# Reading a minibinder interface on an EVE domain protein

The surface that this binder covers is made of loops, helical segments and a little strand, and it mixes positively charged side chains with nonpolar ones. It belongs to an EVE domain-containing protein from Pseudonocardia, and the sequence shown may be a single domain. The binder is a helical minibinder of 70 residues. All structures and gains or losses in binding here are computed, and none has been checked by measurement.

Target sequence: MTSGRWVWTSRPGAEAELGIGERSWCCSPATRAGDVGVVYRSRERKDVSHLVAVRSDADLTGDRPACLVRVVARFPEPLPLARMRADPVLQLWPALRACFVQRCSPVPDAVWARLCELLPIDALDDE

Starting binder: SFKEMMKGMKDLSPKDQKELQKEFMPLFRLLARESGKKVSNGEEFEEIVDENREEVSDFLEFFRWRKAQQ

Backbone model:
């Protein structure tokens, strides 16, 4: 079974949550330890900017599902929304078409593969 | 306002305007859910749109761009 792949949407004012290290984030109830993800920074930045690793399963006991994530790295060249919209694979990503309004959304396999072609995910995940 | 945002969309064909409304409704539902607000009238609708103007504007711009590719 392959690990789940997710995108988190960072809202304005949440820059402190993007420092390297571990944090608790709202997530999908399907999120599991060993999953991986990226961060989309909304509004001011409009780019995919960080790689994250999921460190715990979703905890469903609170008001919203939450899990521990480790911010692994910031991409040296974040991927802008405009470039994703022009990309024939990424433009079909449901989260992108919904303007990344959900806090945590799935990344389909074809989209993740394309992100790996455009961002140094494999190289940074070894760190 | 939403009405002002939609002024630039009036030159779309009736088919494209209908498609726009169909695609916007799921987006609006997500915006309302993420803000935790009930929407039962036009004032509440406009409040959600105003709080999320950048996302609504981005959606409209991308929709127009996609139609221009056809």
């Amino acid at each position: 079974m392959t690990s789940g792949r997710w995108v988190w949407t960072s809202r304005p004012g949440a820059e402190a949550e993007l420092g390297i290290g571990e944090r608790s984030w709202c997530c999908s109830p399907a999120t599991r330890a060993g999953d991986v993800g990226v961060v989309y920074r909304s509004r001011e930045r409009k780019d995919v900017s960080h790689l994250v690793a999921v460190r715990s399963d979703a905890d469903l006991t609170g008001d919203r599902p939450a899990c521990l994530v480790r911010v692994v790295a910031r991409f040296p060249e974040p991927l802008p929304l405009a470039r994703m919209r022009a990309d024939p694979v990424l433009q079909l990503w449901p989260a992108l078409r919904a303007c990344f309004v959900q806090r945590c959304s799935p990344v389909p396999d074809a989209v993740w593969a394309r992100l790996c072609e455009l961002l140094p995910i494999d190289a940074l995940d070894d760190e | 306002s939403f009405k002002e945002m939609m002024k630039g969309m009036k030159d779309l064909s009736p088919k494209d305007q209908k498609e726009l409304q169909k695609e916007f409704m799921p987006l609006f539902r997500l915006l309302a859910r993420e803000s935790g607000k009930k929407v039962s009238n036009g004032e509440e609708f406009e409040e959600i749109v105003d709080e999320n103007r950048e996302e609504v504007s981005d959606f409209l711009e991308f929709f127009r761009w996609r139609k221009a590719q056809q």

The binder's second helix lays Leu27, Leu30 and Leu31 against target Val101, while its Glu34 forms salt bridges with target Arg64 and Arg103. On the third helix, binder Glu51, Asn52, Glu54 and Glu55 gather around target Arg43. Farther along, binder Asp58 pairs with target Lys46, and binder Phe62 rests on target Arg85 and Leu96.

Each variant is compared with the running best, initially the starting binder. Swaps always refer to binder residues.

## 1. Leu30→Tyr, Glu55→Asp and Phe59→Met

Leu30 lies against target Val101 and Gln102. Glu55 forms a salt bridge with target Arg43 and also contacts Cys99 and Val101, while Phe59 only grazes target Arg85, Arg97 and Cys99.

Together, the swaps are predicted to impair binding. Tyr30 adds a hydrogen bond to the backbone of target Val101, and Met59 settles on target Cys99, but Asp55 loses the bridge to target Arg43. Binder Glu51 also loses its hydrogen bond to that arginine. Aspartate may be too short here, although no single swap can be blamed.

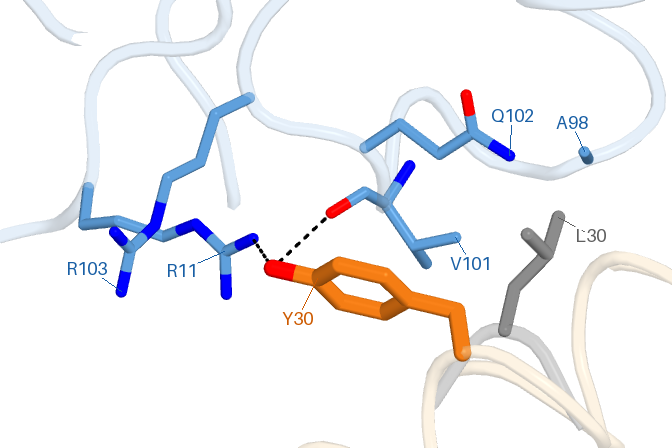
Leu30→Tyr near target Ala98, Val101 and Gln102, with the old side chain gray, the new one orange and target residues blue. These views use one predicted model apiece and draw its polar contacts as dashes; only those that persist from model to model count as bonds in the text.

## 2. Leu30→Glu

This time Leu30, the neighbor of target Val101 and Gln102, changes alone.

The swap is predicted to impair binding. Glu30 touches the same residues, while binder Glu34 shifts its packing from target Gln102 to Arg103. A carboxylate is probably a poorer partner than leucine for the nonpolar valine.

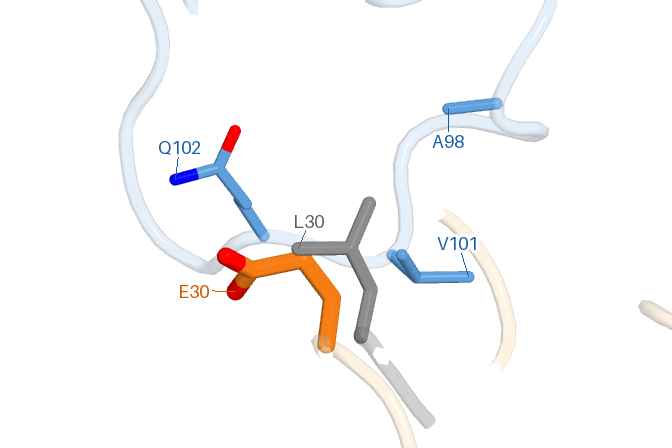
Leu30→Glu beside target Ala98, Val101 and Gln102.

## 3. Glu54→Leu

Glu54, on the third helix, lies against target Arg43.

Leucine here is predicted to impair binding severely, and the binder can no longer be placed reliably on the target. There are thus no new contacts to interpret, but removing a negative charge from a positive neighborhood is a plausible cause.

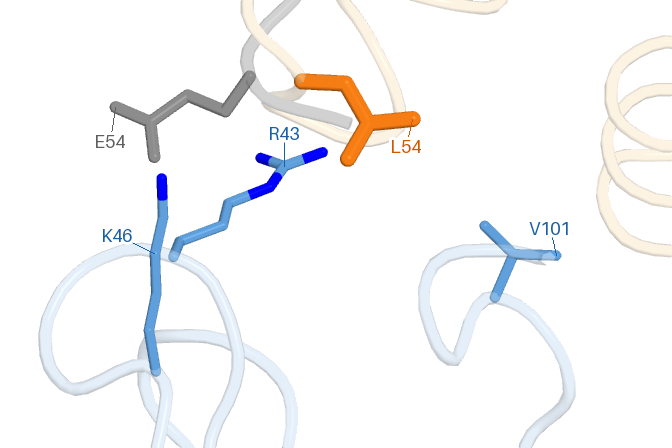
Leu54 from the Glu54→Leu variant, laid onto the earlier pose near target Arg43, Lys46 and Val101.

## 4. Glu54→Asp

The same glutamate beside target Arg43 is now shortened by a methylene group.

This swap is predicted to improve binding. Asp54 stays against target Arg43 and adds a salt bridge to target Lys46, so the shorter side chain seems to position its charge better. The variant becomes the running best, and Asp54 is carried forward.

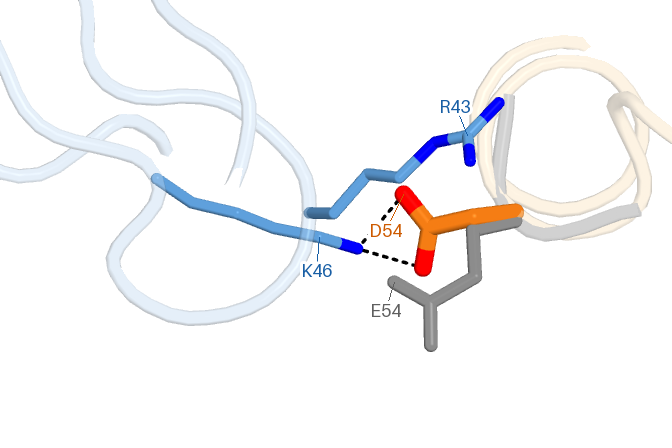
Glu54→Asp with target Arg43 and Lys46.

## 5. Ser40→His

Ser40 sits in a binder loop and makes no lasting contact with the target.

Predicted binding is essentially unchanged. His40 also stays clear of the target, which likely explains the indifference. The running best keeps serine.

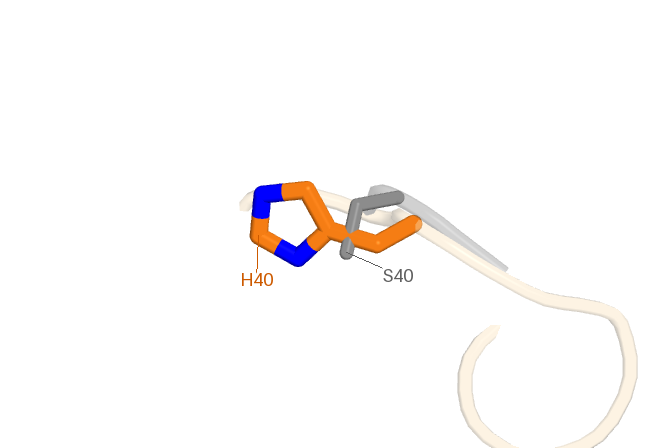
Ser40→His, with no target residue near enough to draw.

## 6. Leu27→Gln, Asp54→Gly and Glu55→Lys

Leu27 covers target Ala98 and Val101. Asp54 and Glu55 form salt bridges with target Lys46 and Arg43, respectively.

The combination is predicted to impair binding greatly, and no dependable model of the complex emerges. A nonpolar contact turns polar, one acid disappears and another reverses charge beside an arginine. Glycine may also destabilize the helix. Any of these could contribute.

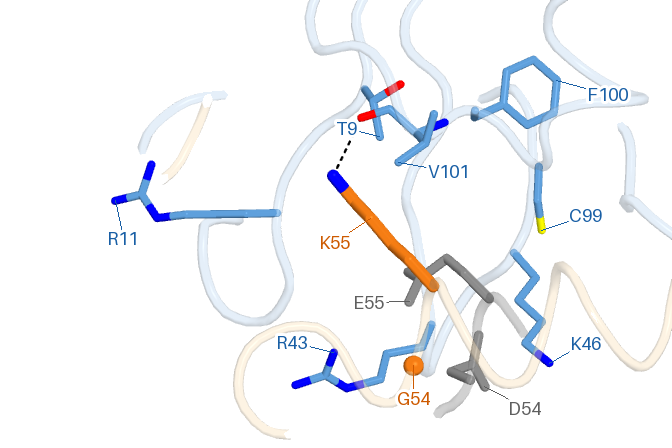
Glu55→Lys and Asp54→Gly, shown with target residues including Arg43, Lys46, Cys99 and Val101.

## 7. Leu27→Gln, Leu30→Lys and Phe63→Trp

Both leucines touch target Val101, whereas Phe63 has no regular partner on the target.

These swaps are predicted to impair binding sharply. The binder adopts another pose, in which none of the new residues holds a contact. Losing the nonpolar cover over the valine is a reasonable explanation, though the tryptophan's effect cannot be separated.

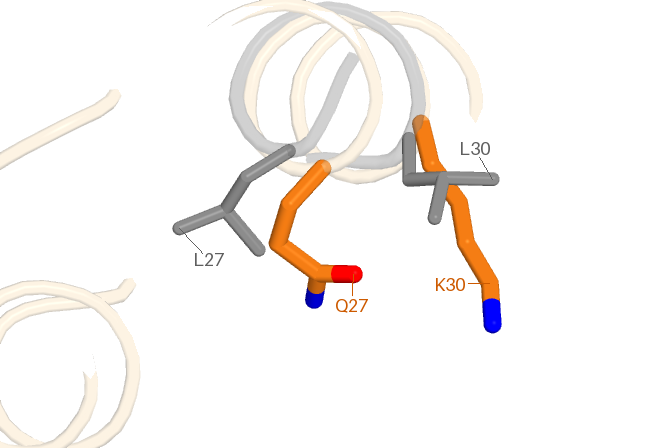
Leu27→Gln and Leu30→Lys, with the old binder laid onto the new pose and no target residue close enough to show.

## 8. Phe59→Trp

Phe59, on the third helix, only brushes target Arg85, Arg97 and Cys99.

Tryptophan is predicted to impair binding by a wide margin. The pose changes, and Trp59 has no stable contact with the target. The larger ring may not fit the original arrangement, so light contact need not mean spare room.

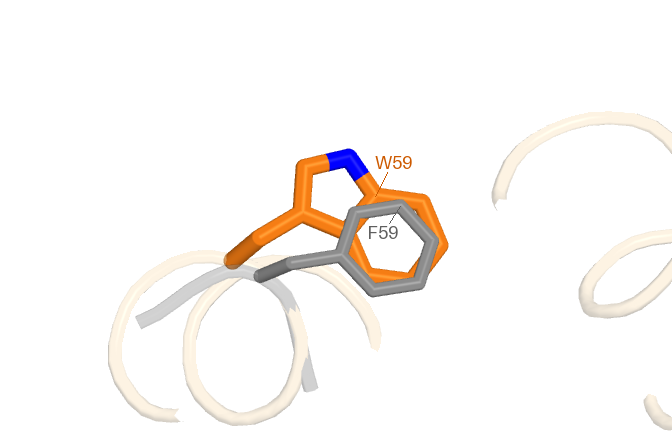
Phe59→Trp, with the old binder overlaid on the new pose and no target residue within drawing range.

## 9. Arg64→Lys

The binder's own Arg64, on the third helix, does not engage the target.

The prediction shows no appreciable change in binding. Lys64 keeps the charge and likewise finds no partner, consistent with a position outside the interface. The swap is not kept.

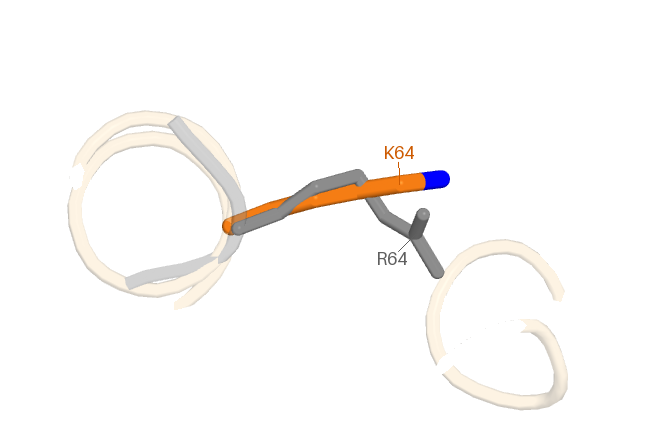
Binder Arg64→Lys, with no target residue close enough to appear.

## 10. Arg33→Lys

Arg33 lies on the second helix, without a persistent target contact.

This conservative swap is predicted to impair binding greatly. Lys33 makes no steady contact either, but binder Asn52 loses its hydrogen bond to target Arg43, and binder Glu55 no longer packs against that arginine. These distant changes do not explain how the swap has so large an effect.

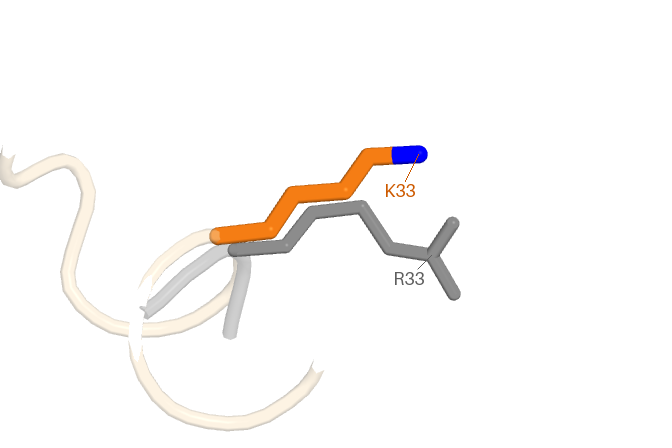
Arg33→Lys, with the old binder laid onto the new pose and no target residue near enough to draw.

## 11. Arg66→Lys

Binder Arg66 rests against target Arg97, bringing like charges together.

Binding is predicted to stay about the same. Lys66 gives up the packing but remains near the arginine, so any repulsion presumably persists. The running best retains Arg66.

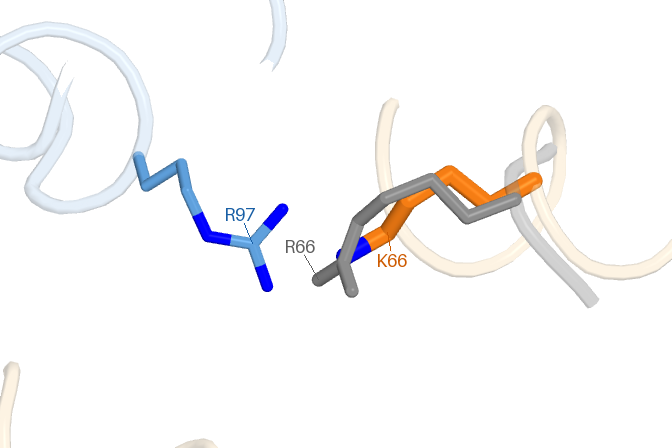
Arg66→Lys beside target Arg97.

## 12. Phe62→Tyr

The ring of Phe62 lies on target Arg85 and Leu96.

Adding a hydroxyl is predicted to impair binding. Tyr62 keeps the same neighbors, while binder Asn52 loses its hydrogen bond to target Arg43. The hydroxyl gains no hydrogen bond to the target and may be costly to bury beside leucine.

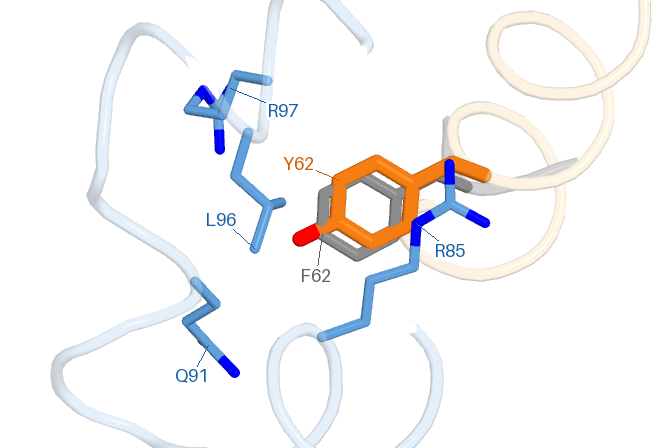
Phe62→Tyr among target Arg85, Gln91, Leu96 and Arg97.

## 13. Glu51→Phe, Phe59→Leu and Glu61→Asp

Glu51 makes a backbone hydrogen bond to target Arg43. Phe59 and Glu61 each skim target Arg85.

The set is predicted to impair binding severely, leaving the binder's position uncertain. A backbone bond does not itself require glutamate, but trading an acid for a bulky ring near the arginine could be unfavorable. The other swaps may matter as much.

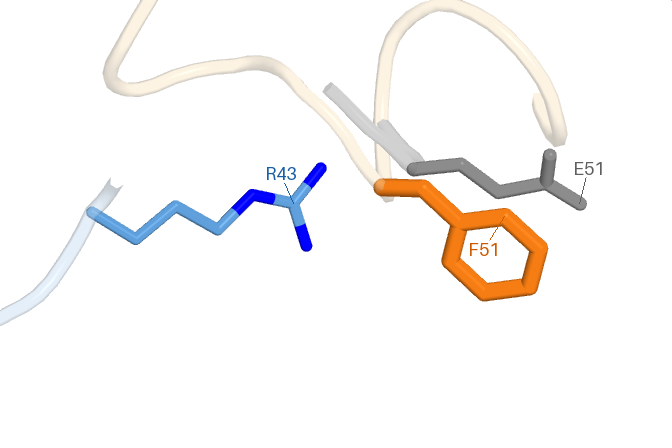
Glu51→Phe, with the variant laid onto the earlier pose beside target Arg43.

## 14. Leu30→Phe, Glu55→Leu and Glu61→Asp

Leu30 contacts target Val101 and Gln102, Glu55 bridges to target Arg43, and Glu61 lightly touches target Arg85.

This variant is predicted to impair binding heavily. Phe30 keeps its neighbors, Asp61 loses touch, and Leu55 retains only target Cys99. Binder Leu27 slips off target Ala98, and binder Leu31 off target Val101. New salt bridges, from binder Glu23 to target Arg97 and binder Asp58 to target Arg85, apparently cannot compensate. The result fits a need for glutamate at 55, without isolating it.

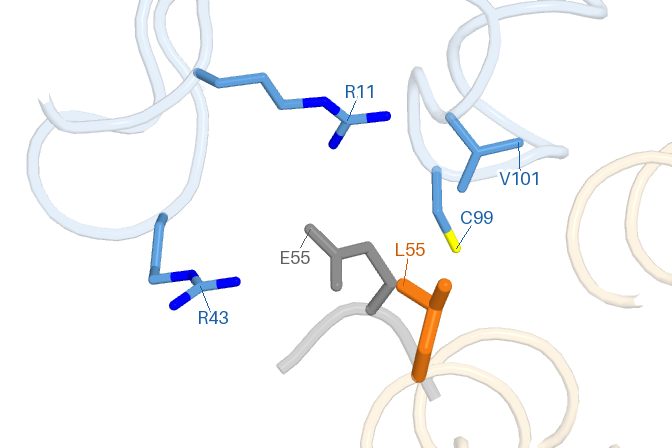
Glu55→Leu near target Arg11, Arg43, Cys99 and Val101.

## 15. Pro26→Glu, Leu31→Met and Lys67→Met

Leu31 touches target Val101. Pro26, in the second helix, and Lys67, in the third, have no steady target partners.

The three swaps are predicted to improve binding, and all pass into the running best. Met31 remains on the valine, while Glu26 and Met67 stay off the target. Replacing proline may steady the helix, or methionine may fit the valine better, but the contacts do not settle this. Binder Asn52 loses its hydrogen bond to target Arg43 here too, so that bond appears dispensable.

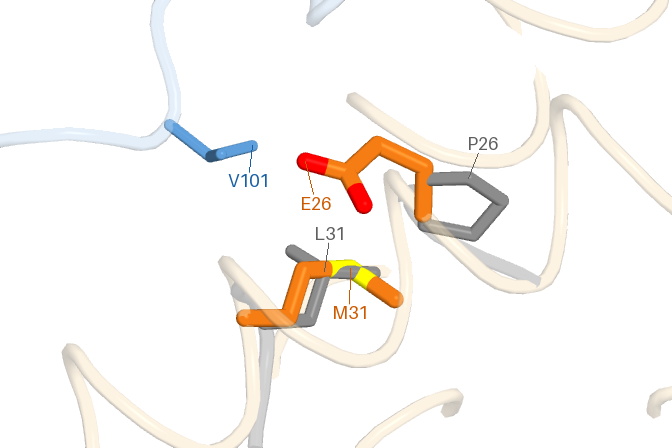
Leu31→Met and Pro26→Glu, shown with target Val101.

## 16. Asp16→Phe, Phe28→Val and Arg33→Lys

All three positions lie on the second helix. Asp16 and Phe28 do not engage the target, and Arg33 now just grazes target Arg64.

Predicted binding hardly moves, and the swaps are not kept. None of the new residues makes a lasting target contact. Arg33→Lys alone carries a large predicted penalty in variant 10, so its effect seems to depend on the surrounding sequence.

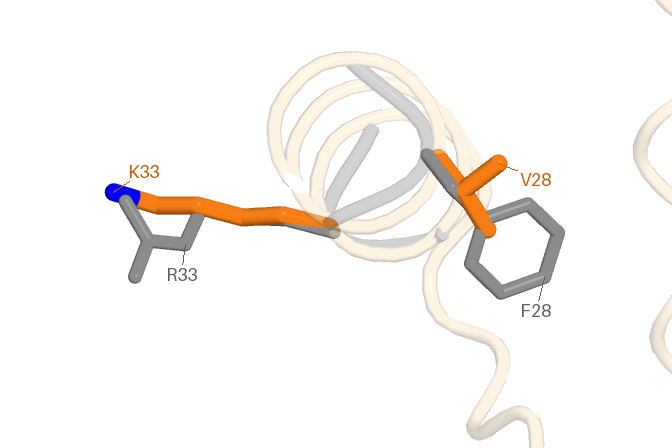
Arg33→Lys and Phe28→Val, with no target residue close enough to show.

## What this target wants from a binder

The overall best is variant 15, carrying Pro26→Glu, Leu31→Met, Glu54→Asp and Lys67→Met. It is predicted to bind better than the starting design, and its interface is modelled with confidence.

Final binder: SFKEMMKGMKDLSPKDQKELQKEFMELFRLMARESGKKVSNGEEFEEIVDENRDEVSDFLEFFRWRMAQQ

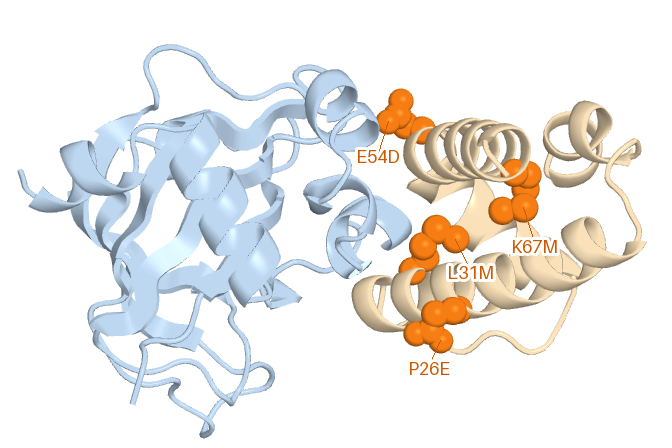
The final complex, with the target pale blue, the binder pale orange and side chains that differ from the start as orange spheres.

The predictions favor acids facing the target's positive charges. The clearest case is binder position 54, where aspartate reaches target Lys46 and outperforms glutamate. Binder Glu55 pairs with target Arg43, although it is only ever changed alongside other residues. Binder Asp58 bridges to target Lys46, and binder Glu34 to target Arg64 and Arg103, but neither is varied.

They also favor nonpolar cover for target Val101, supplied by binder Leu27, Leu30 and Met31, and phenylalanine at binder position 62, against target Arg85, Gln91 and Leu96.

On the binder, the predictions argue against leucine at 54, glutamate at 30, tryptophan at 59 and tyrosine at 62. Lysine at 33 calls for caution, and combinations that replace Glu55 or make Leu27 polar fare poorly. The favored design keeps a nonpolar patch on the target's valine, flanked by acids of the right length to reach its arginines and lysine.